The target was a thiamine-binding protein domain-containing protein from the Terrabacteria group.

Target sequence: MGLLSRPQTGGLRGNRTVVNTCRVEFVIEPFSDGQPGAHVLAGISAIEAQGLMVAMGPFGSVVEGPTEAVSDAISSMVKSAMADGANRVLVEVTTAP

Starting minibinder: QSYRRRAKQRMRRVLGWIREHGPPPEYTDESFVEALRRKLERLPGYSPEDEEEVDRLLRRFRELLRALDEDPEEYERIFEELREELQ

Here is the predicted structure of the unmutated complex.
């Protein structure tokens, strides 16, 4: 949310360069009907440790921000989730509006 | 694990979300159901043979969402039917 409003960087080249941002929607399986399992919490915590906010939605968890930062956080999320028992991680990356 | 099992898992999660939160305000009922359809069609193992059952279940979700705003008794009936079908 606030990350999408960050000032641009790199304006010395191209005059109108805007920080590239993305939206990632992700799901960490297996699901449980209740409290998230350790693998889900580990994945979310790995993203939050990078300073990004994770929002929860109907189709999965969402993180938005500068593409470099989000990409790094997703890498950490996958590692942590798989280490704690995830058997599948679905990730969809799109441009942020 | 078959496509049908994966699809039911995803739909159960969405059903629970609707129960707890309603659809996110940025969606219309139609756009929410369309978003769900796209998620289901991108799951591993989706094939043309699954289309009819997916369409049927998505129609039930659309009816659920409409009833949420209009008819609490109908909402509860559809919710229970979906919960049973998605086990």
């Amino acid at each position: 949310m606030g990350l999408l409003s960050r000032p641009q960087t790199g304006g010395l080249r191209g005059n109108r360069t805007v920080v590239n941002t993305c939206r990632v929607e992700f799901v960490i399986e297996p699901f449980s009907d209740g409290q998230p399992g350790a693998h889900v919490l580990a994945g979310i915590s790995a993203i939050e440790a990078q300073g990004l906010m994770v929002a929860m939605g109907p189709f999965g968890s969402v993180v938005e921000g500068p593409t470099e930062a989000v990409s790094d956080a997703i890498s950490s999320m996958v590692k942590s989730a798989m280490a704690d028992g995830a058997n599948r991680v679905l990730v969809e990356v799109t441009t942020a509006p | 694990q078959s496509y049908r099992r994966r699809a039911k898992q995803r739909m159960r999660r969405v059903l629970g979300w609707i129960r707890e939160h309603g659809p996110p305000p940025e969606y219309t009922d139609e756009s929410f159901v369309e978003a769900l359809r796209r998620k289901l069609e991108r799951l591993p193992g989706y094939s043309p043979e699954d289309e009819e059952e997916v369409d049927r279940l998505l129609r039930r979700f659309r009816e659920l969402l409409r009833a949420l705003d209009e008819d609490p008794e109908e909402y509860e009936r559809i919710f229970e039917e979906l919960r049973e079908e998605l086990q």

Every structure here was modelled and every verdict on binding is a prediction drawn from those models, not a measurement.

## Round 1: L36F

We began with L36F in the binder's second helix, which matched the starting design in silico. Leucine and phenylalanine both rested against F59, in a target loop, so either hydrophobic side chain seemed to serve. Binder W17 also traded its contact with target M56 for a hydrogen bond to the G57 backbone. The starting design remained our reference, the running best.

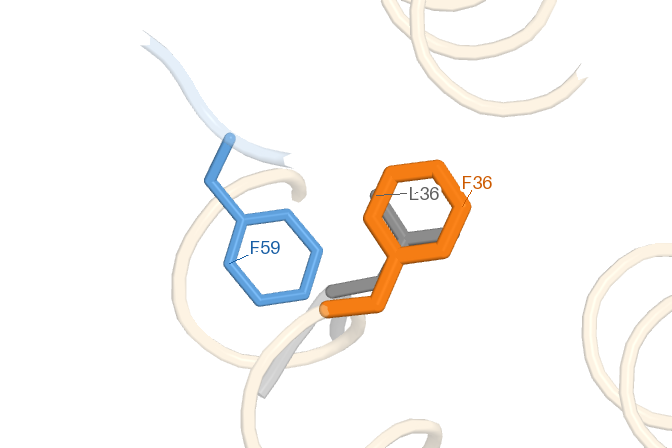
L36F beside target F59, with the old side chain in gray, the new one in orange and target residues in blue. Here and below, any dashes link polar atoms that lie close in one sampled model; the description keeps to bonds found in a majority of the models.

## Round 2: L43A

L43A, in a binder loop, outperformed the reference in silico. The leucine had only grazed target R88 and L90, and alanine made no lasting contact. However, binder R6 now leaned on R88, and binder P44 reached L90. Trimming a bulky side chain may have let these residues settle against the target's strand. This design became the reference.

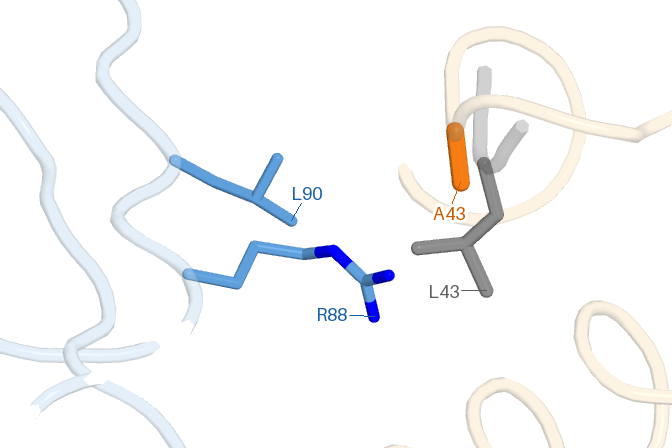
L43A with target residues R88 and L90.

## Round 3: R10Y

With R10Y, in the first helix, the design held level in silico. The arginine had brushed target V27, F31, F59 and L90, whereas tyrosine lay against F31 and F59 and hydrogen-bonded to the F59 backbone. A fuller set of contacts brought no predicted gain, and arginine stayed.

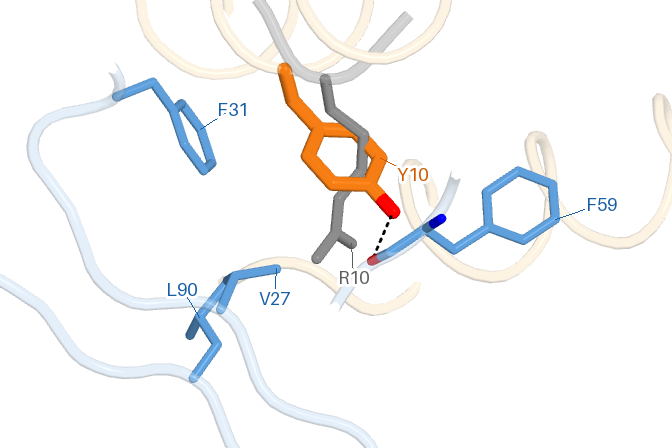
R10Y among target residues V27, F31, F59 and L90.

## Round 4: R10I+F32N+R42K

Next came R10I+F32N+R42K, which underperformed by a wide margin in silico. In the reference, binder R10 had skirted the target's hydrophobic patch, F32 had covered target P58 and F59, and R42 had formed a salt bridge with target E92. The variant could not be placed reliably. Putting polar asparagine against a hydrophobic surface was a plausible cost, but no edit could be singled out, and none was kept.

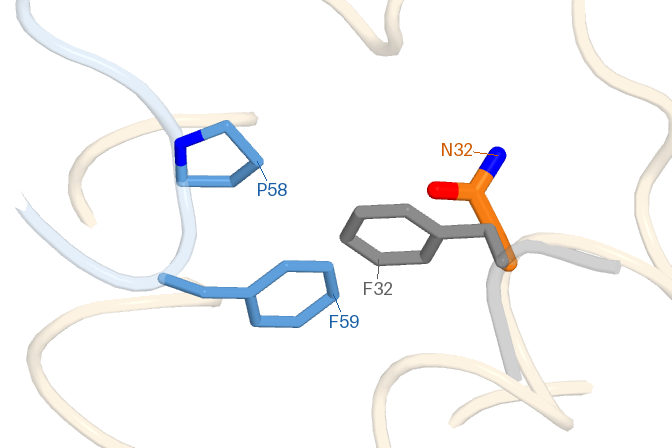
F32N near target P58 and F59, with the variant laid onto the earlier design's pose.

## Round 5: Y27M

The binder loop edit Y27M tied with the reference in silico. Tyrosine had touched target F59, and methionine did not hold that contact. This ring therefore appeared dispensable, perhaps because binder residues on the second helix still surrounded F59. The reference was unchanged.

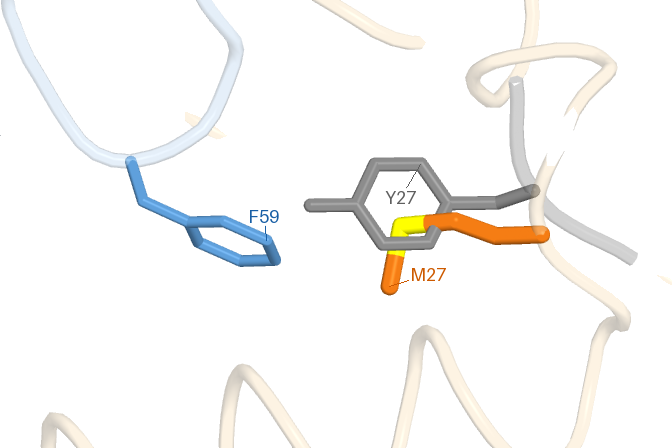
Y27M alongside target F59.

## Round 6: Y46F

Y46F made no appreciable difference in silico. Neither residue at this binder loop position engaged the target consistently, so removing the hydroxyl took nothing evident from the interface. The edit was not carried forward.

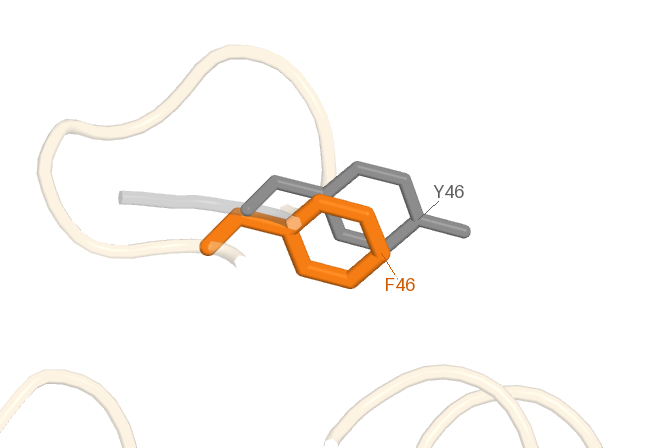
Y46F, with no target residue near enough to be drawn.

## Round 7: K39R

K39R, in the second helix, outperformed the reference by a large margin in silico. Lysine had formed salt bridges with target E25 and E92 while lying against F59. Arginine kept E25 and F59, gave up E92 and came near the target's positively charged R23.

Those changes alone did not explain the gain. Arginine's flat guanidinium group can offer a carboxylate several hydrogen bonds and also lie against a ring, which may have suited this spot between an acid and a phenylalanine. This became the new reference.

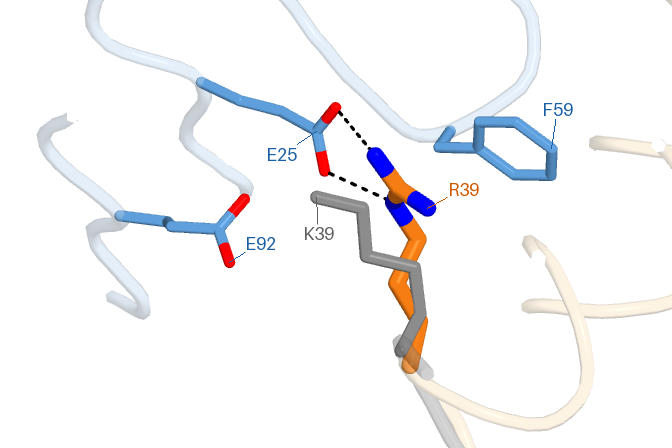
K39R with target residues E25, F59 and E92.

## Round 8: A35E

A turn earlier on that helix, A35E underperformed badly in silico. Both alanine and glutamate contacted target F59, but binder R10 lost the hydrogen bond it made to the F59 backbone in the current reference. A larger, charged side chain probably fitted poorly beside the ring and may have disturbed R10. Alanine was retained.

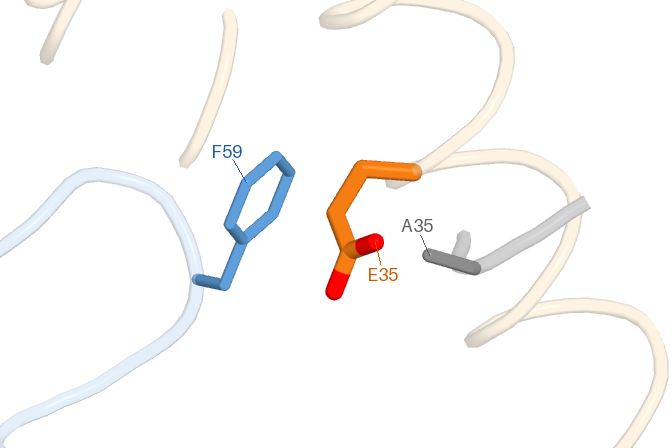
A35E next to target F59.

## Round 9: E84R

E84R came out even with the reference in silico. This position on the binder's fourth helix had no sustained contact with the target before or after, which probably explained why reversing its charge mattered so little. The reference stood.

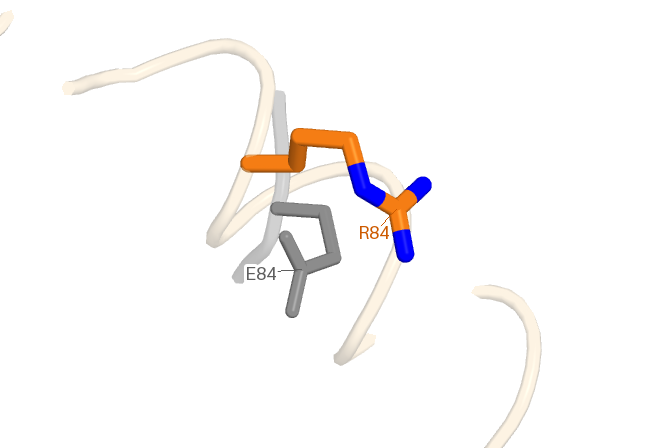
E84R, which has no target residue close enough to show.

## Round 10: L36Y

Back on the second helix, L36Y underperformed in silico. Tyrosine touched target F59 as leucine had, but binder V14 lost its hold on that ring. Since phenylalanine had been tolerated here, albeit in an earlier design, the likely problem was a polar hydroxyl in a hydrophobic cluster. Leucine stayed.

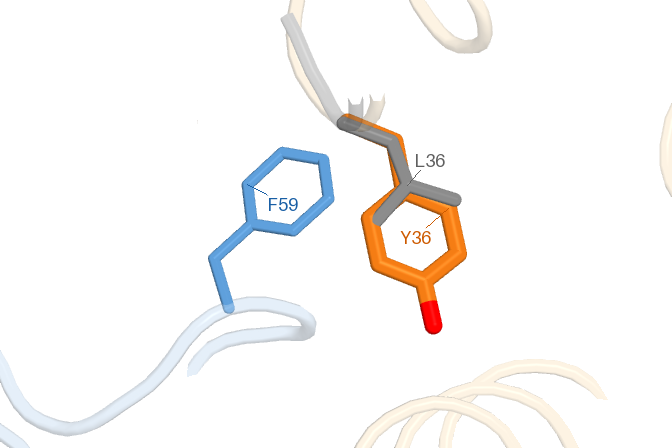
L36Y against target F59.

## Round 11: R39Q

R39Q sharply underperformed the reference in silico. Glutamine preserved the contact with target F59 and removed the positive charge near target R23, but it could not form the salt bridge to E25. That charge pairing seemed to be worth much more than any relief from repulsion, and arginine was kept.

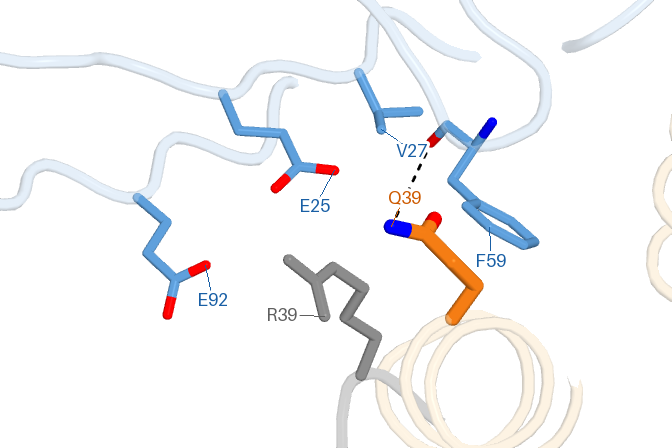
R39Q with target residues E25, V27, F59 and E92.

## Round 12: R6G+R39M+R42K

The combination R6G+R39M+R42K also underperformed heavily in silico. Glycine erased binder R6's salt bridge with target E29 and its contact with R88. Methionine at 39 kept F59 but lost E25. At 42, arginine had only just reached target E92, while lysine hydrogen-bonded to R88 through its own backbone.

Binder R10 paired with E29 but let go of the F59 backbone, and binder F32 and P44 slipped off target P58 and L90, respectively. Losing the charge at 39 echoed round 11, though the blame could not be apportioned. All three edits were dropped.

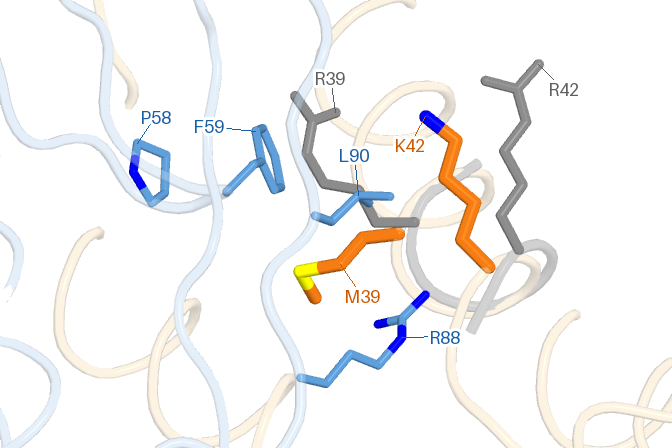
R39M+R42K near target P58, F59, R88 and L90, with the old binder laid onto the new pose.

## Round 13: Q9H+R12I+R38L

Q9H+R12I+R38L, spanning the first two helices, underperformed in silico. Histidine met target F31 as glutamine had. The hydrophobic replacements at 12 and 38 abolished salt bridges with target D33 and E92, respectively, and binder R6 also parted from E29. Weaker charge pairing was the likely cause, although no edit was tested alone. The reference remained in place.

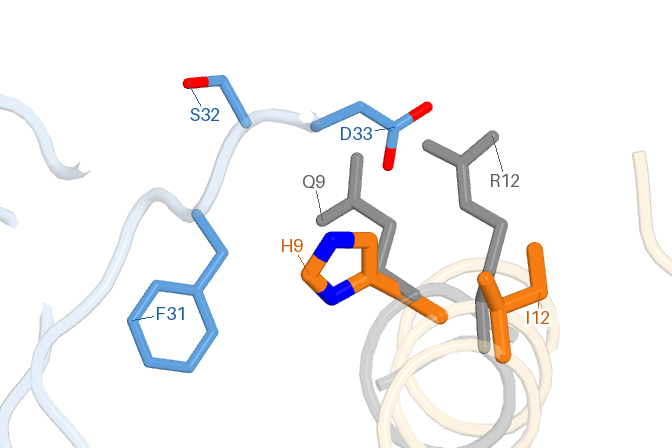
Q9H+R12I with target residues F31, S32 and D33.

## Round 14: R39L

R39L was a large step down, underperforming the reference in silico. Leucine still touched target F59, but the E25 salt bridge vanished and the binder shifted. Binder R10 left the F59 backbone and took over target E29 from R6, while binder R13 found the G57 backbone and V14 found P58. These new contacts apparently could not make up for the missing positive charge at 39, so arginine stayed.

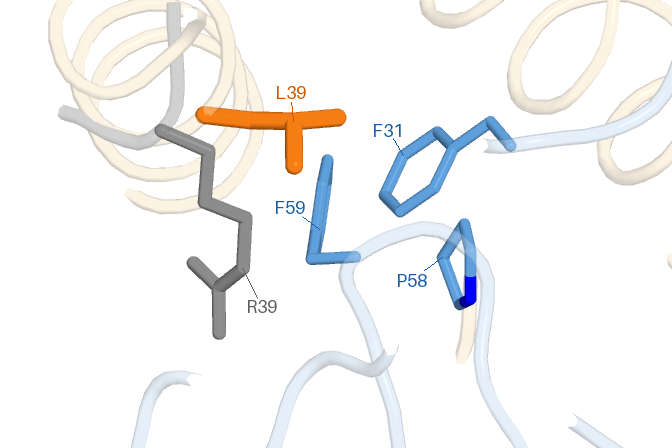
R39L near target F31, P58 and F59, with the old binder laid onto the new pose.

## Round 15: R10L

In the first helix, R10L underperformed in silico. Arginine had rested on target F31 and hydrogen-bonded to the F59 backbone, whereas leucine offered only nonpolar contact with F59. Binder R13 moved from F31 toward target G57, P58 and F59, and binder P44 lost L90. Tyrosine, tolerated in round 3, had made the backbone bond too, suggesting that this position benefited from a hydrogen-bond donor. The edit was discarded.

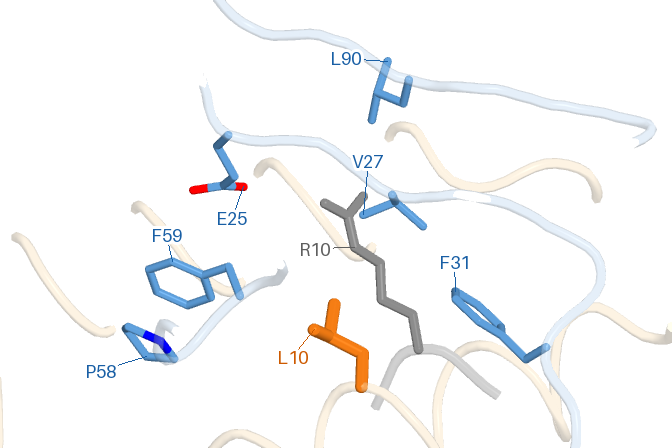
R10L among target residues E25, V27, F31, P58, F59 and L90.

## Round 16: Q9A+W17Y+Y27F

Together, Q9A+W17Y+Y27F outperformed the reference in silico. Alanine at 9 kept the contact with target F31. Tyrosine at 17, also in the first helix, covered target G57 and P58 but no longer reached M56, as tryptophan had. Phenylalanine at 27 stayed on target F59, while binder V14 lost touch with it.

The contacts offered no clear reason for the gain. Smaller side chains may have fitted the target's loops more comfortably, but none could be credited individually. All three entered the new reference.

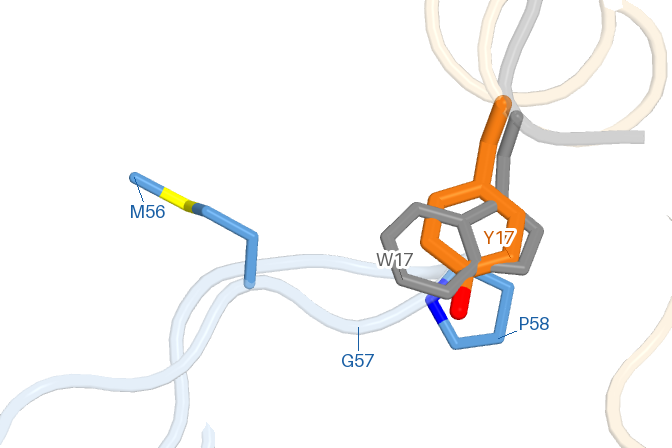
W17Y beside target M56, G57 and P58.

## Round 17: R10E+Y17R+P44M

R10E+Y17R+P44M underperformed severely in silico. In this reference, binder R10 had paired with target E25 as well as engaging F31 and the F59 backbone. Binder Y17 had covered target G57 and P58, and P44 had sat on R88 and L90. The model gave no trustworthy placement for the variant. Glutamate at 10 might have repelled E25, but the other edits could also have contributed. None was adopted.

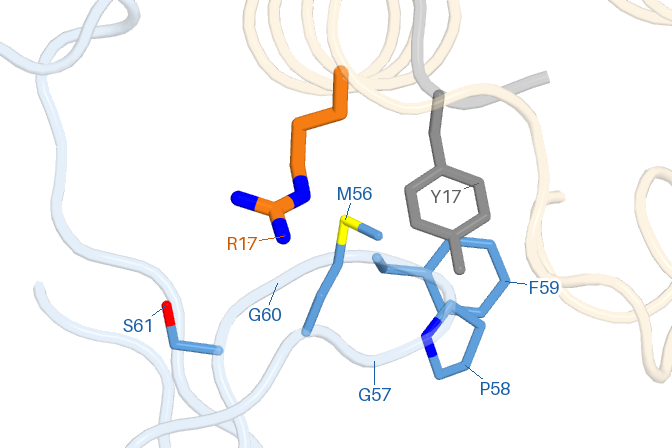
Y17R with the target stretch from M56 to S61, including P58 and F59.

## Round 18: R12E+P24K+F32L

R12E+P24K+F32L substantially underperformed the reference in silico. Glutamate at 12 lost the salt bridge with target D33. Lysine at 24, in a binder loop, exchanged proline's contact with target P58 for a hydrogen bond to the M56 backbone. Leucine at 32 kept F59 but also released P58.

Binder V14 regained F59, while binder R6 lost its hydrogen bond to target N87 and P44 left R88. Uncovering P58 and reversing the charge near D33 were both plausible costs, and the edits were not kept.

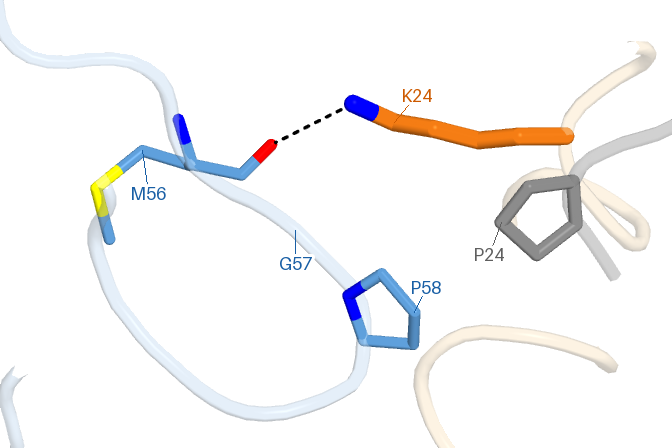
P24K near target M56, G57 and P58.

## What this target wants

The best design was the one from round 16. It carried Q9A+W17Y+Y27F+K39R+L43A and far outperformed the starting design in silico, with a confidently modelled interface.

Final minibinder: QSYRRRAKARMRRVLGYIREHGPPPEFTDESFVEALRRRLERAPGYSPEDEEEVDRLLRRFRELLRALDEDPEEYERIFEELREELQ

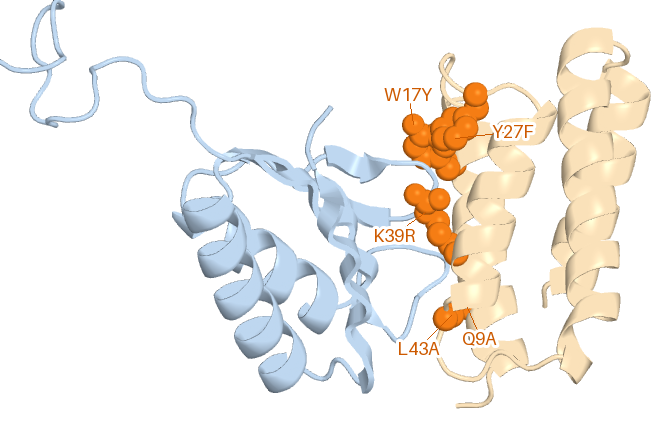
The whole final complex, with the target in pale blue, the binder in pale orange and side chains that differ from the start as orange spheres.

The predictions favored a hydrophobic cradle around the target loop bearing P58 and F59. Binder Y17, P24 and F32 covered P58, while F27, F32, A35 and L36 surrounded F59. Small alanine suited position 35, and leucine or phenylalanine suited 36, whereas glutamate at 35 and tyrosine at 36 lowered predicted binding. Binder A9, R10 and R13 met target F31. Binder P44 lay on target R88 and L90, best accompanied by alanine at 43.

Around that cradle, the predictions favored positive side chains facing the target's acids. The clearest case was arginine at binder position 39, pairing with target E25 while touching F59. It surpassed lysine, and every design with a neutral residue there fared far worse. Position 10 appeared to need a long side chain able to hydrogen-bond to the F59 backbone, and arginine there could also reach E25. Binder R6, R12 and R42 paired with target E29, D33 and E92, respectively, though they were only ever changed alongside other edits.

Edits away from the interface, at binder positions 46 and 84, made little predicted difference. The changes to avoid, by these models, were removing the charge at 39, crowding F59 with an acid at 35 or a hydroxyl at 36 and, less certainly, uncovering P58 or stripping the outer arginines from their acidic partners.